# A nanobody against a bacterial alkaline-shock protein

The surface that this nanobody covers on a bacterial alkaline-shock protein is a run of β-strand with a helix and loops beside it. The strand offers backbone groups for hydrogen bonding, among a mixture of nonpolar and charged side chains.

Target sequence: MQRVKSVGRPRRSGQVSITEQVIASIAGIAALEIEGVAGLWGNVADRLKALLGDERRGVLARLSEDSVRLTLHVAIQYGHPIRQVARRLQMRVKEEVETMTGLRVSGVDVYVQDLMLPGEREHE

Starting nanobody sequence: EVQLVESGGGLVQPGGSLRLSCAASGFTFSEYLMSWVRQAPGKGLEWVATINRDGIVKDYVDSVKGRFTISRDNAKKSLYLQMNSLRAEDTAVYYCAKQIIIPDDDDFDYRGQGTLVTVSS

All structures and binding outcomes here are predicted by a computer model, and none is measured. Residues are numbered sequentially along each chain, not by an antibody scheme.

At the start, all three binding loops reach the target. In CDR3, Ile100 and Ile102 pair backbone to backbone with target Val112 and Val110. In CDR1, Leu33 does the same with target Gln113, while Arg53 in CDR2 forms a salt bridge with target Asp114. Every change is made in the binder, and each candidate is built on the running best and compared with it.

1. The combination p.Leu33Phe/p.Thr50Asp/p.Val57Ile, in CDR1 and CDR2, is predicted to weaken binding. Beforehand, Leu33 rests against target Gln113 and Asp114, Thr50 against target Leu115, and Val57 against target Tyr78, Leu115 and Leu117. A carboxylate beside a leucine may be costly, but the candidate has no reliable pose and no single change can be blamed. The starting design remains the running best.

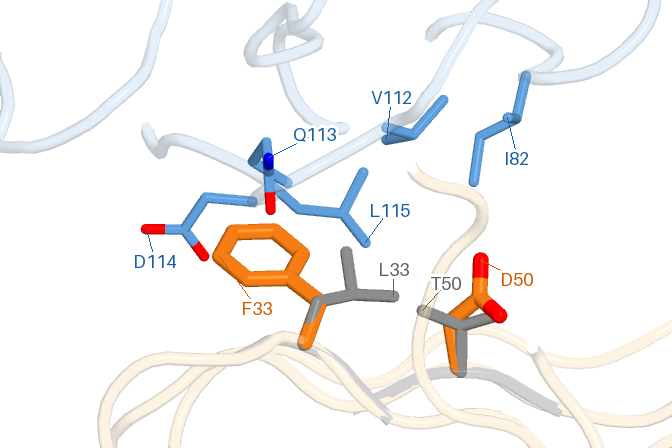
The changes p.Leu33Phe/p.Thr50Asp are laid onto the earlier pose, with old side chains in gray, new ones in orange, and target residues, including Gln113, Asp114 and Leu115, in blue. These views use one predicted model apiece and draw its polar contacts as dashes; the text follows the consensus of the predictions, so the two can differ.

2. Predicted binding strengthens with p.Val57Leu in CDR2. Leucine keeps the valine's contacts with target Tyr78, Leu115 and Leu117 and also reaches target Met116, while the backbone of binder Lys58 gains a hydrogen bond to target Tyr78. The longer hydrocarbon side chain probably covers this largely nonpolar patch more fully. The change is carried forward.

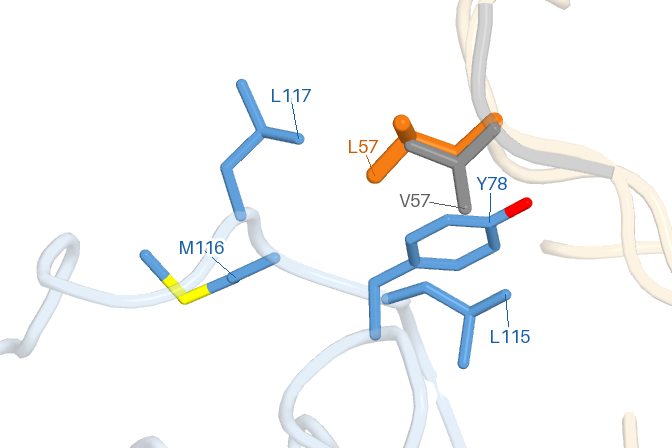
The change p.Val57Leu is shown with target Tyr78, Leu115, Met116 and Leu117.

3. At the same position, p.Leu57Asn is predicted to weaken binding greatly. Leucine lies on the patch around target Tyr78 and Leu115, whereas the asparagine candidate cannot be placed with confidence. The two side chains have similar shapes, which points to polarity: an amide gives up water on burial and gets little back from a nonpolar surface. Leu57 stays.

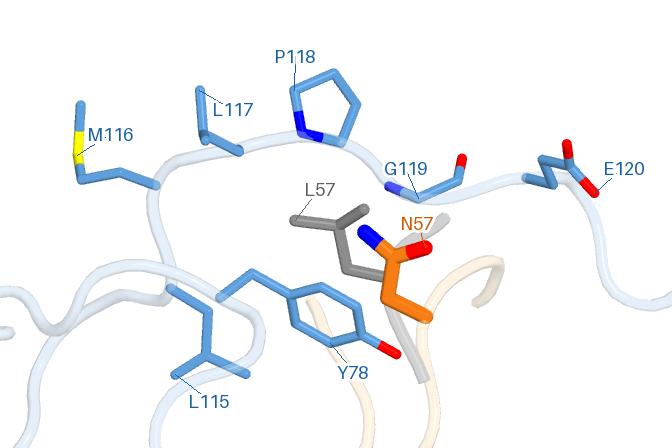
The change p.Leu57Asn appears beside target Tyr78 and Leu115 through Glu120.

4. In CDR3, p.Ile102Ala is predicted to weaken binding. The isoleucine touches Ala86 on the target helix, while its backbone hydrogen-bonds to target Gln90 and Val110. Alanine could in principle make the same backbone bonds, so lost side-chain packing is the likelier cause, although the new pose is uncertain. The change is dropped.

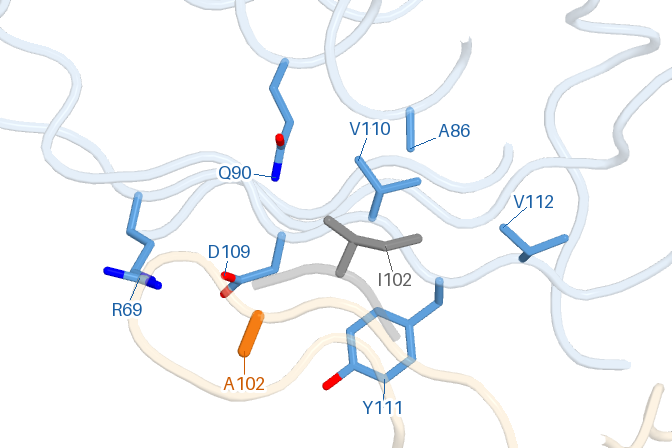
The change p.Ile102Ala is laid onto the earlier pose near target Ala86, Gln90 and Val110.

5. A large weakening of predicted binding follows p.Lys58Leu/p.Ile100Leu/p.Ile102Lys, in CDR2 and CDR3. In the running best, Lys58 meets target Tyr78 through its backbone, Ile100 nestles against target Ile82 and Val112, and Ile102 against target Ala86. No dependable pose emerges for the candidate. A charge at the nonpolar contact of position 102 is a plausible cause, but the three effects cannot be separated, and none of the changes is kept.

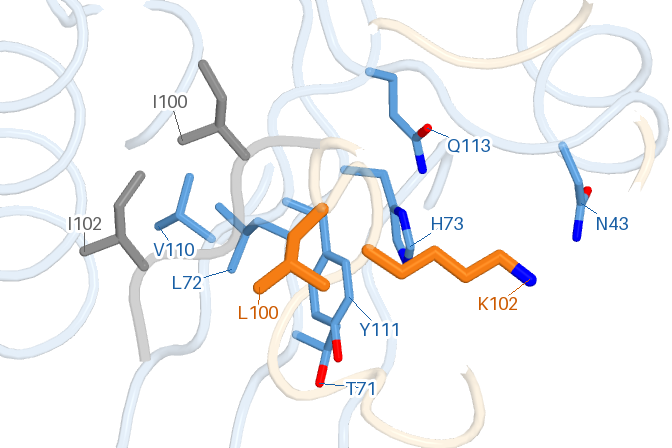
The changes p.Ile100Leu/p.Ile102Lys are overlaid on the earlier pose, with target His73, Val110 and Tyr111.

6. The CDR3 change p.Gln99Ile is predicted to weaken binding. Glutamine hydrogen-bonds to target Gln113, while the placement of the isoleucine is unresolved. The new side chain cannot form that bond, and its branching close to the backbone may also crowd the target strand. The running best is unchanged.

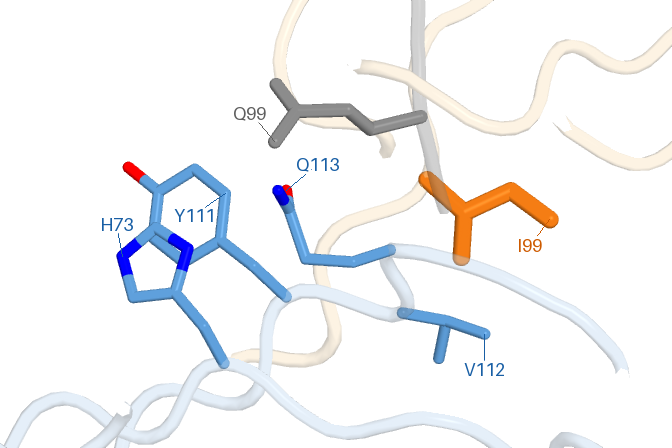
The change p.Gln99Ile is drawn with target His73, Tyr111, Val112 and Gln113.

7. With p.Asn52Val/p.Ile100Tyr/p.Ile102Leu, in CDR2 and CDR3, binding is predicted to weaken sharply. Asn52 only grazes target Asp114 and Leu115, but the two isoleucines pair with the target strand and lean on the helix. A bulky ring or a differently branched chain could disturb that fit, though without a trustworthy pose this is conjecture. The candidate is set aside.

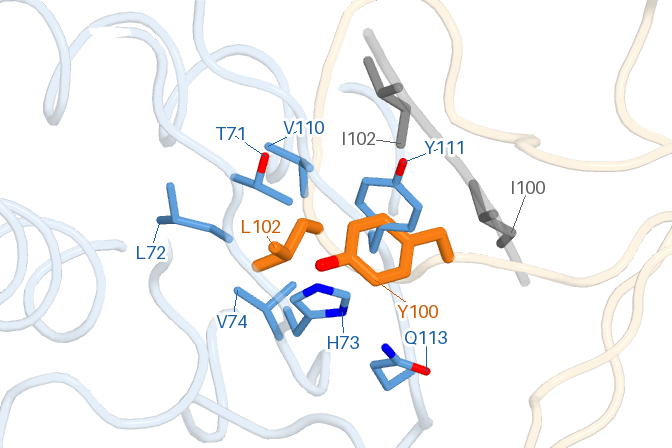
The changes p.Ile100Tyr/p.Ile102Leu are laid onto the earlier pose, with target His73, Val110, Tyr111 and Gln113.

8. The CDR1 and CDR2 changes p.Tyr32Asn/p.Leu33Tyr/p.Asn52Pro are predicted to weaken binding greatly. Tyr32 and Asn52 make only glancing contact, whereas Leu33 lies across target Gln113, Asp114 and Leu115. Tyrosine may be too large there, and proline may distort CDR2, but the model settles on no arrangement that would decide the matter. None is retained.

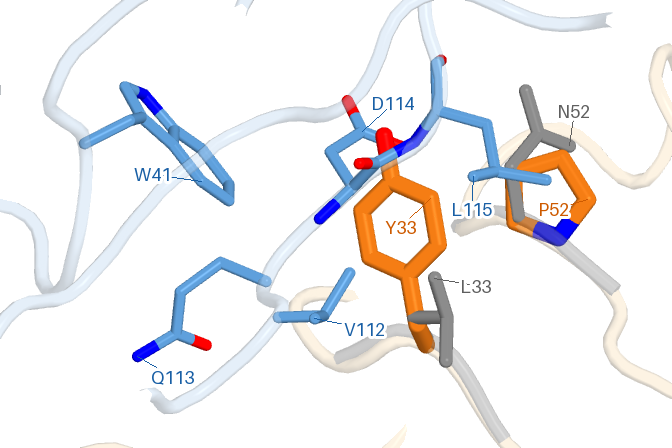
The changes p.Leu33Tyr/p.Asn52Pro are superimposed on the earlier pose near target Trp41, Gln113, Asp114 and Leu115.

9. Predicted binding is essentially unchanged by p.Gln99Asn in CDR3. The shorter amide gives up the hydrogen bond to target Gln113 and merely brushes target Tyr111, Val112 and Gln113, while binder Arg53 loses its packing against target Asp114. That hydrogen bond therefore seems dispensable, which makes shape or polarity a better explanation for candidate 6. The running best keeps Gln99.

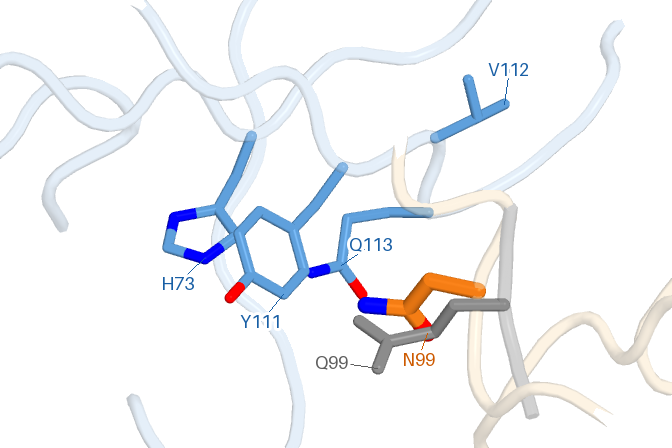
The change p.Gln99Asn is shown with target His73, Tyr111, Val112 and Gln113.

10. In CDR1, p.Glu31Trp leaves predicted binding about where it was. Both side chains touch Val44 in a target loop, and binder Ile102 picks up a contact with target Arg87. That an acid and a large aromatic ring do equally well suggests a tolerant position at the rim of the interface. The change is not adopted.

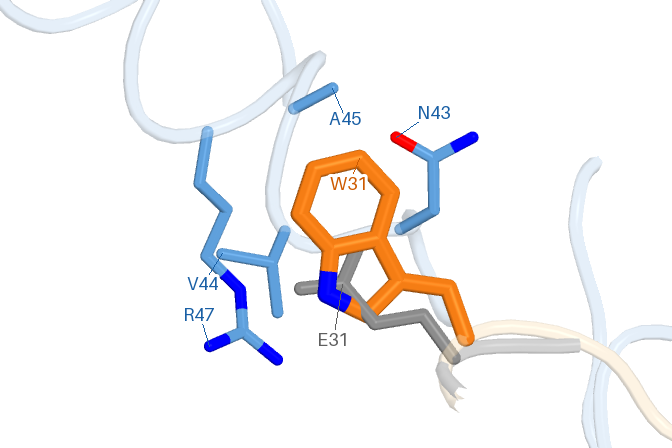
The change p.Glu31Trp appears with target Asn43, Val44, Ala45 and Arg47.

11. The CDR3 change p.Ile102Thr is predicted to weaken binding severely. The isoleucine's seat between target Ala86 and Val110 gives way to an uncertain pose. Threonine keeps the β-branch but is shorter and carries a hydroxyl, so, taken with the alanine result, the site appears to favor nonpolar bulk. Ile102 stays.

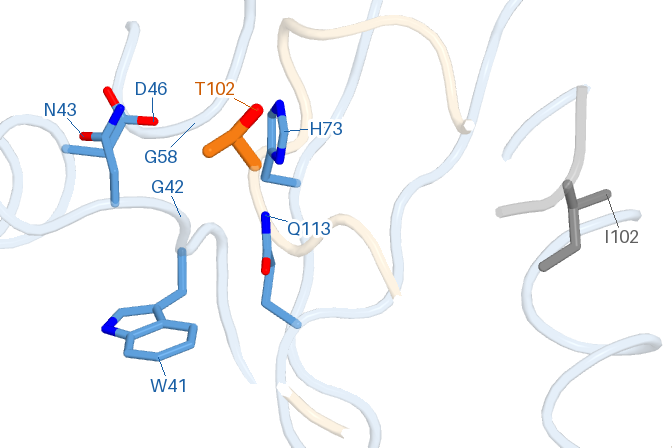
The change p.Ile102Thr is laid onto the earlier pose, with target Trp41, Asn43, His73 and Gln113.

12. Binding is predicted to weaken greatly with p.Leu33Asp in CDR1. Leucine covers target Gln113, Asp114 and Leu115, and the aspartate candidate has no credible placement. The change probably both removes nonpolar packing and brings a negative charge close to that of target Asp114. It is discarded.

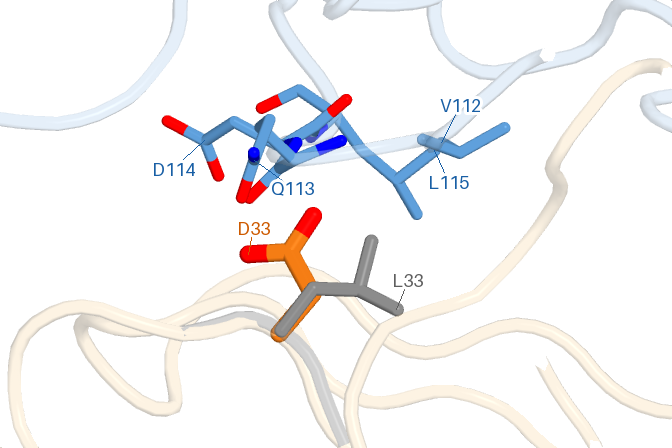
The change p.Leu33Asp is overlaid on the earlier pose beside target Val112 through Leu115.

13. Together, p.Glu31Gly/p.Gln99Asn/p.Ile101Leu, in CDR1 and CDR3, are predicted to weaken binding. The original residues contact target Val44, Gln113 and Tyr111, respectively, but the new pose is too doubtful for contacts to explain the loss. Since p.Gln99Asn alone is neutral, the cause presumably lies in the other changes or in the combination. The running best stands.

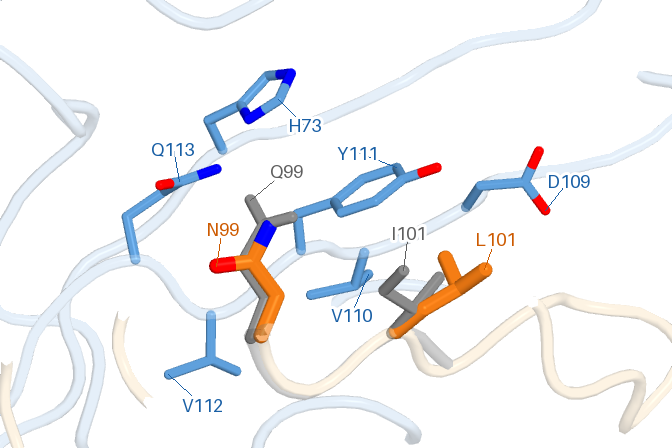
The changes p.Gln99Asn/p.Ile101Leu are drawn with target His73 and Asp109 through Gln113.

14. Within CDR3, p.Gln99Gly/p.Ile101Leu/p.Pro103Ser is predicted to strengthen binding greatly. Gly99 lacks the bond to target Gln113 and only skims the strand, and Leu101 rests on target Tyr111 as isoleucine does. Where proline makes little contact, the backbone of Ser103 hydrogen-bonds to target Arg87. Elsewhere in the binder, Arg53 and Lys98 gain backbone hydrogen bonds to target Asp114 and Tyr111, Asn52 settles against target Leu115, and Asp104 loses contacts along target Gly107 to Asp109. Adding glycine and removing proline may free the loop to fit better, but no change can be credited alone. All three are carried forward.

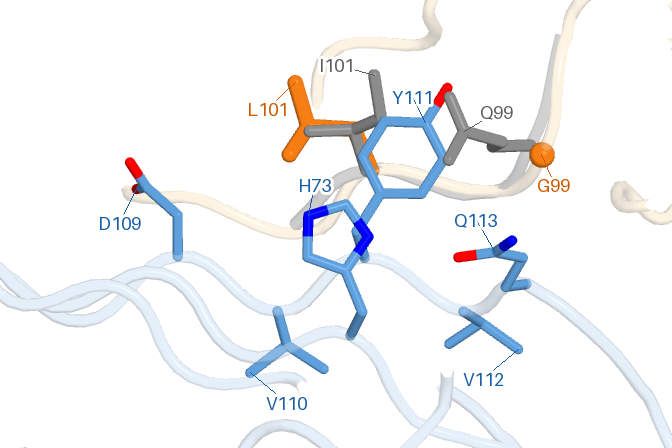
The changes p.Gln99Gly/p.Ile101Leu are drawn with target His73 and Asp109 through Gln113.

15. The CDR3 change p.Ile100Leu is predicted to strengthen binding. Leucine keeps the backbone pairing with target Val112 but loses the isoleucine's packing against target Ile82 and Val112. Binder Asp104 regains its hydrogen bond to the backbone of target Val108, and binder Asp105 forms a salt bridge with target Arg69. In exchange, binder Leu33 loses its backbone bond to target Gln113, and binder Arg53 its backbone bond and packing with target Asp114. The local contacts do not explain the gain, which may come from a shift of the whole loop. The change is kept, and its presence in candidate 5 shows how little a combined result says about each part.

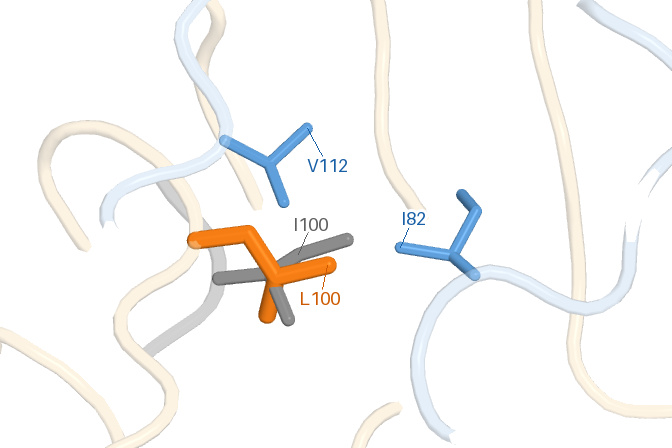
The change p.Ile100Leu is shown with target Ile82 and Val112.

The best design overall is candidate 15, which carries p.Val57Leu/p.Gln99Gly/p.Ile100Leu/p.Ile101Leu/p.Pro103Ser. It is predicted to bind far more strongly than the starting design, and its modelled interface is moderately confident.

Final nanobody sequence: EVQLVESGGGLVQPGGSLRLSCAASGFTFSEYLMSWVRQAPGKGLEWVATINRDGILKDYVDSVKGRFTISRDNAKKSLYLQMNSLRAEDTAVYYCAKGLLISDDDDFDYRGQGTLVTVSS

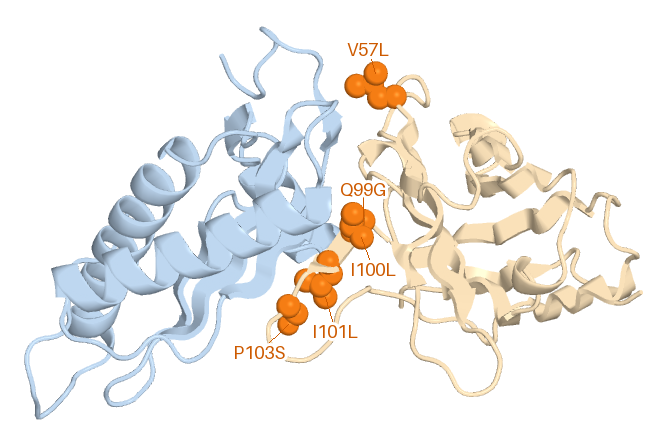
The whole final complex shows the target in pale blue, the binder in pale orange, and side chains that differ from the start as orange spheres.

Against this target, the predictions favor a CDR3 whose backbone pairs with target Val110 and Val112 and bears aliphatic side chains: Leu100, Leu101 against target Tyr111, and Ile102 against target Ala86 and Arg87. Gly99 and Ser103 are favored as a set with Leu101. Acidic residues, never varied here, border this core in the final model, where binder Asp105 pairs with target Arg69 and binder Asp107 with target Arg83 and Arg87. Farther along the strand, the predictions favor leucine at binder positions 33 and 57, both touching target Leu115, while binder Arg53 meets target Asp114. Position 31 accepts glutamate or tryptophan. They disfavor a small or polar residue at 102, a polar amide at 57, an acid at 33 and isoleucine at 99.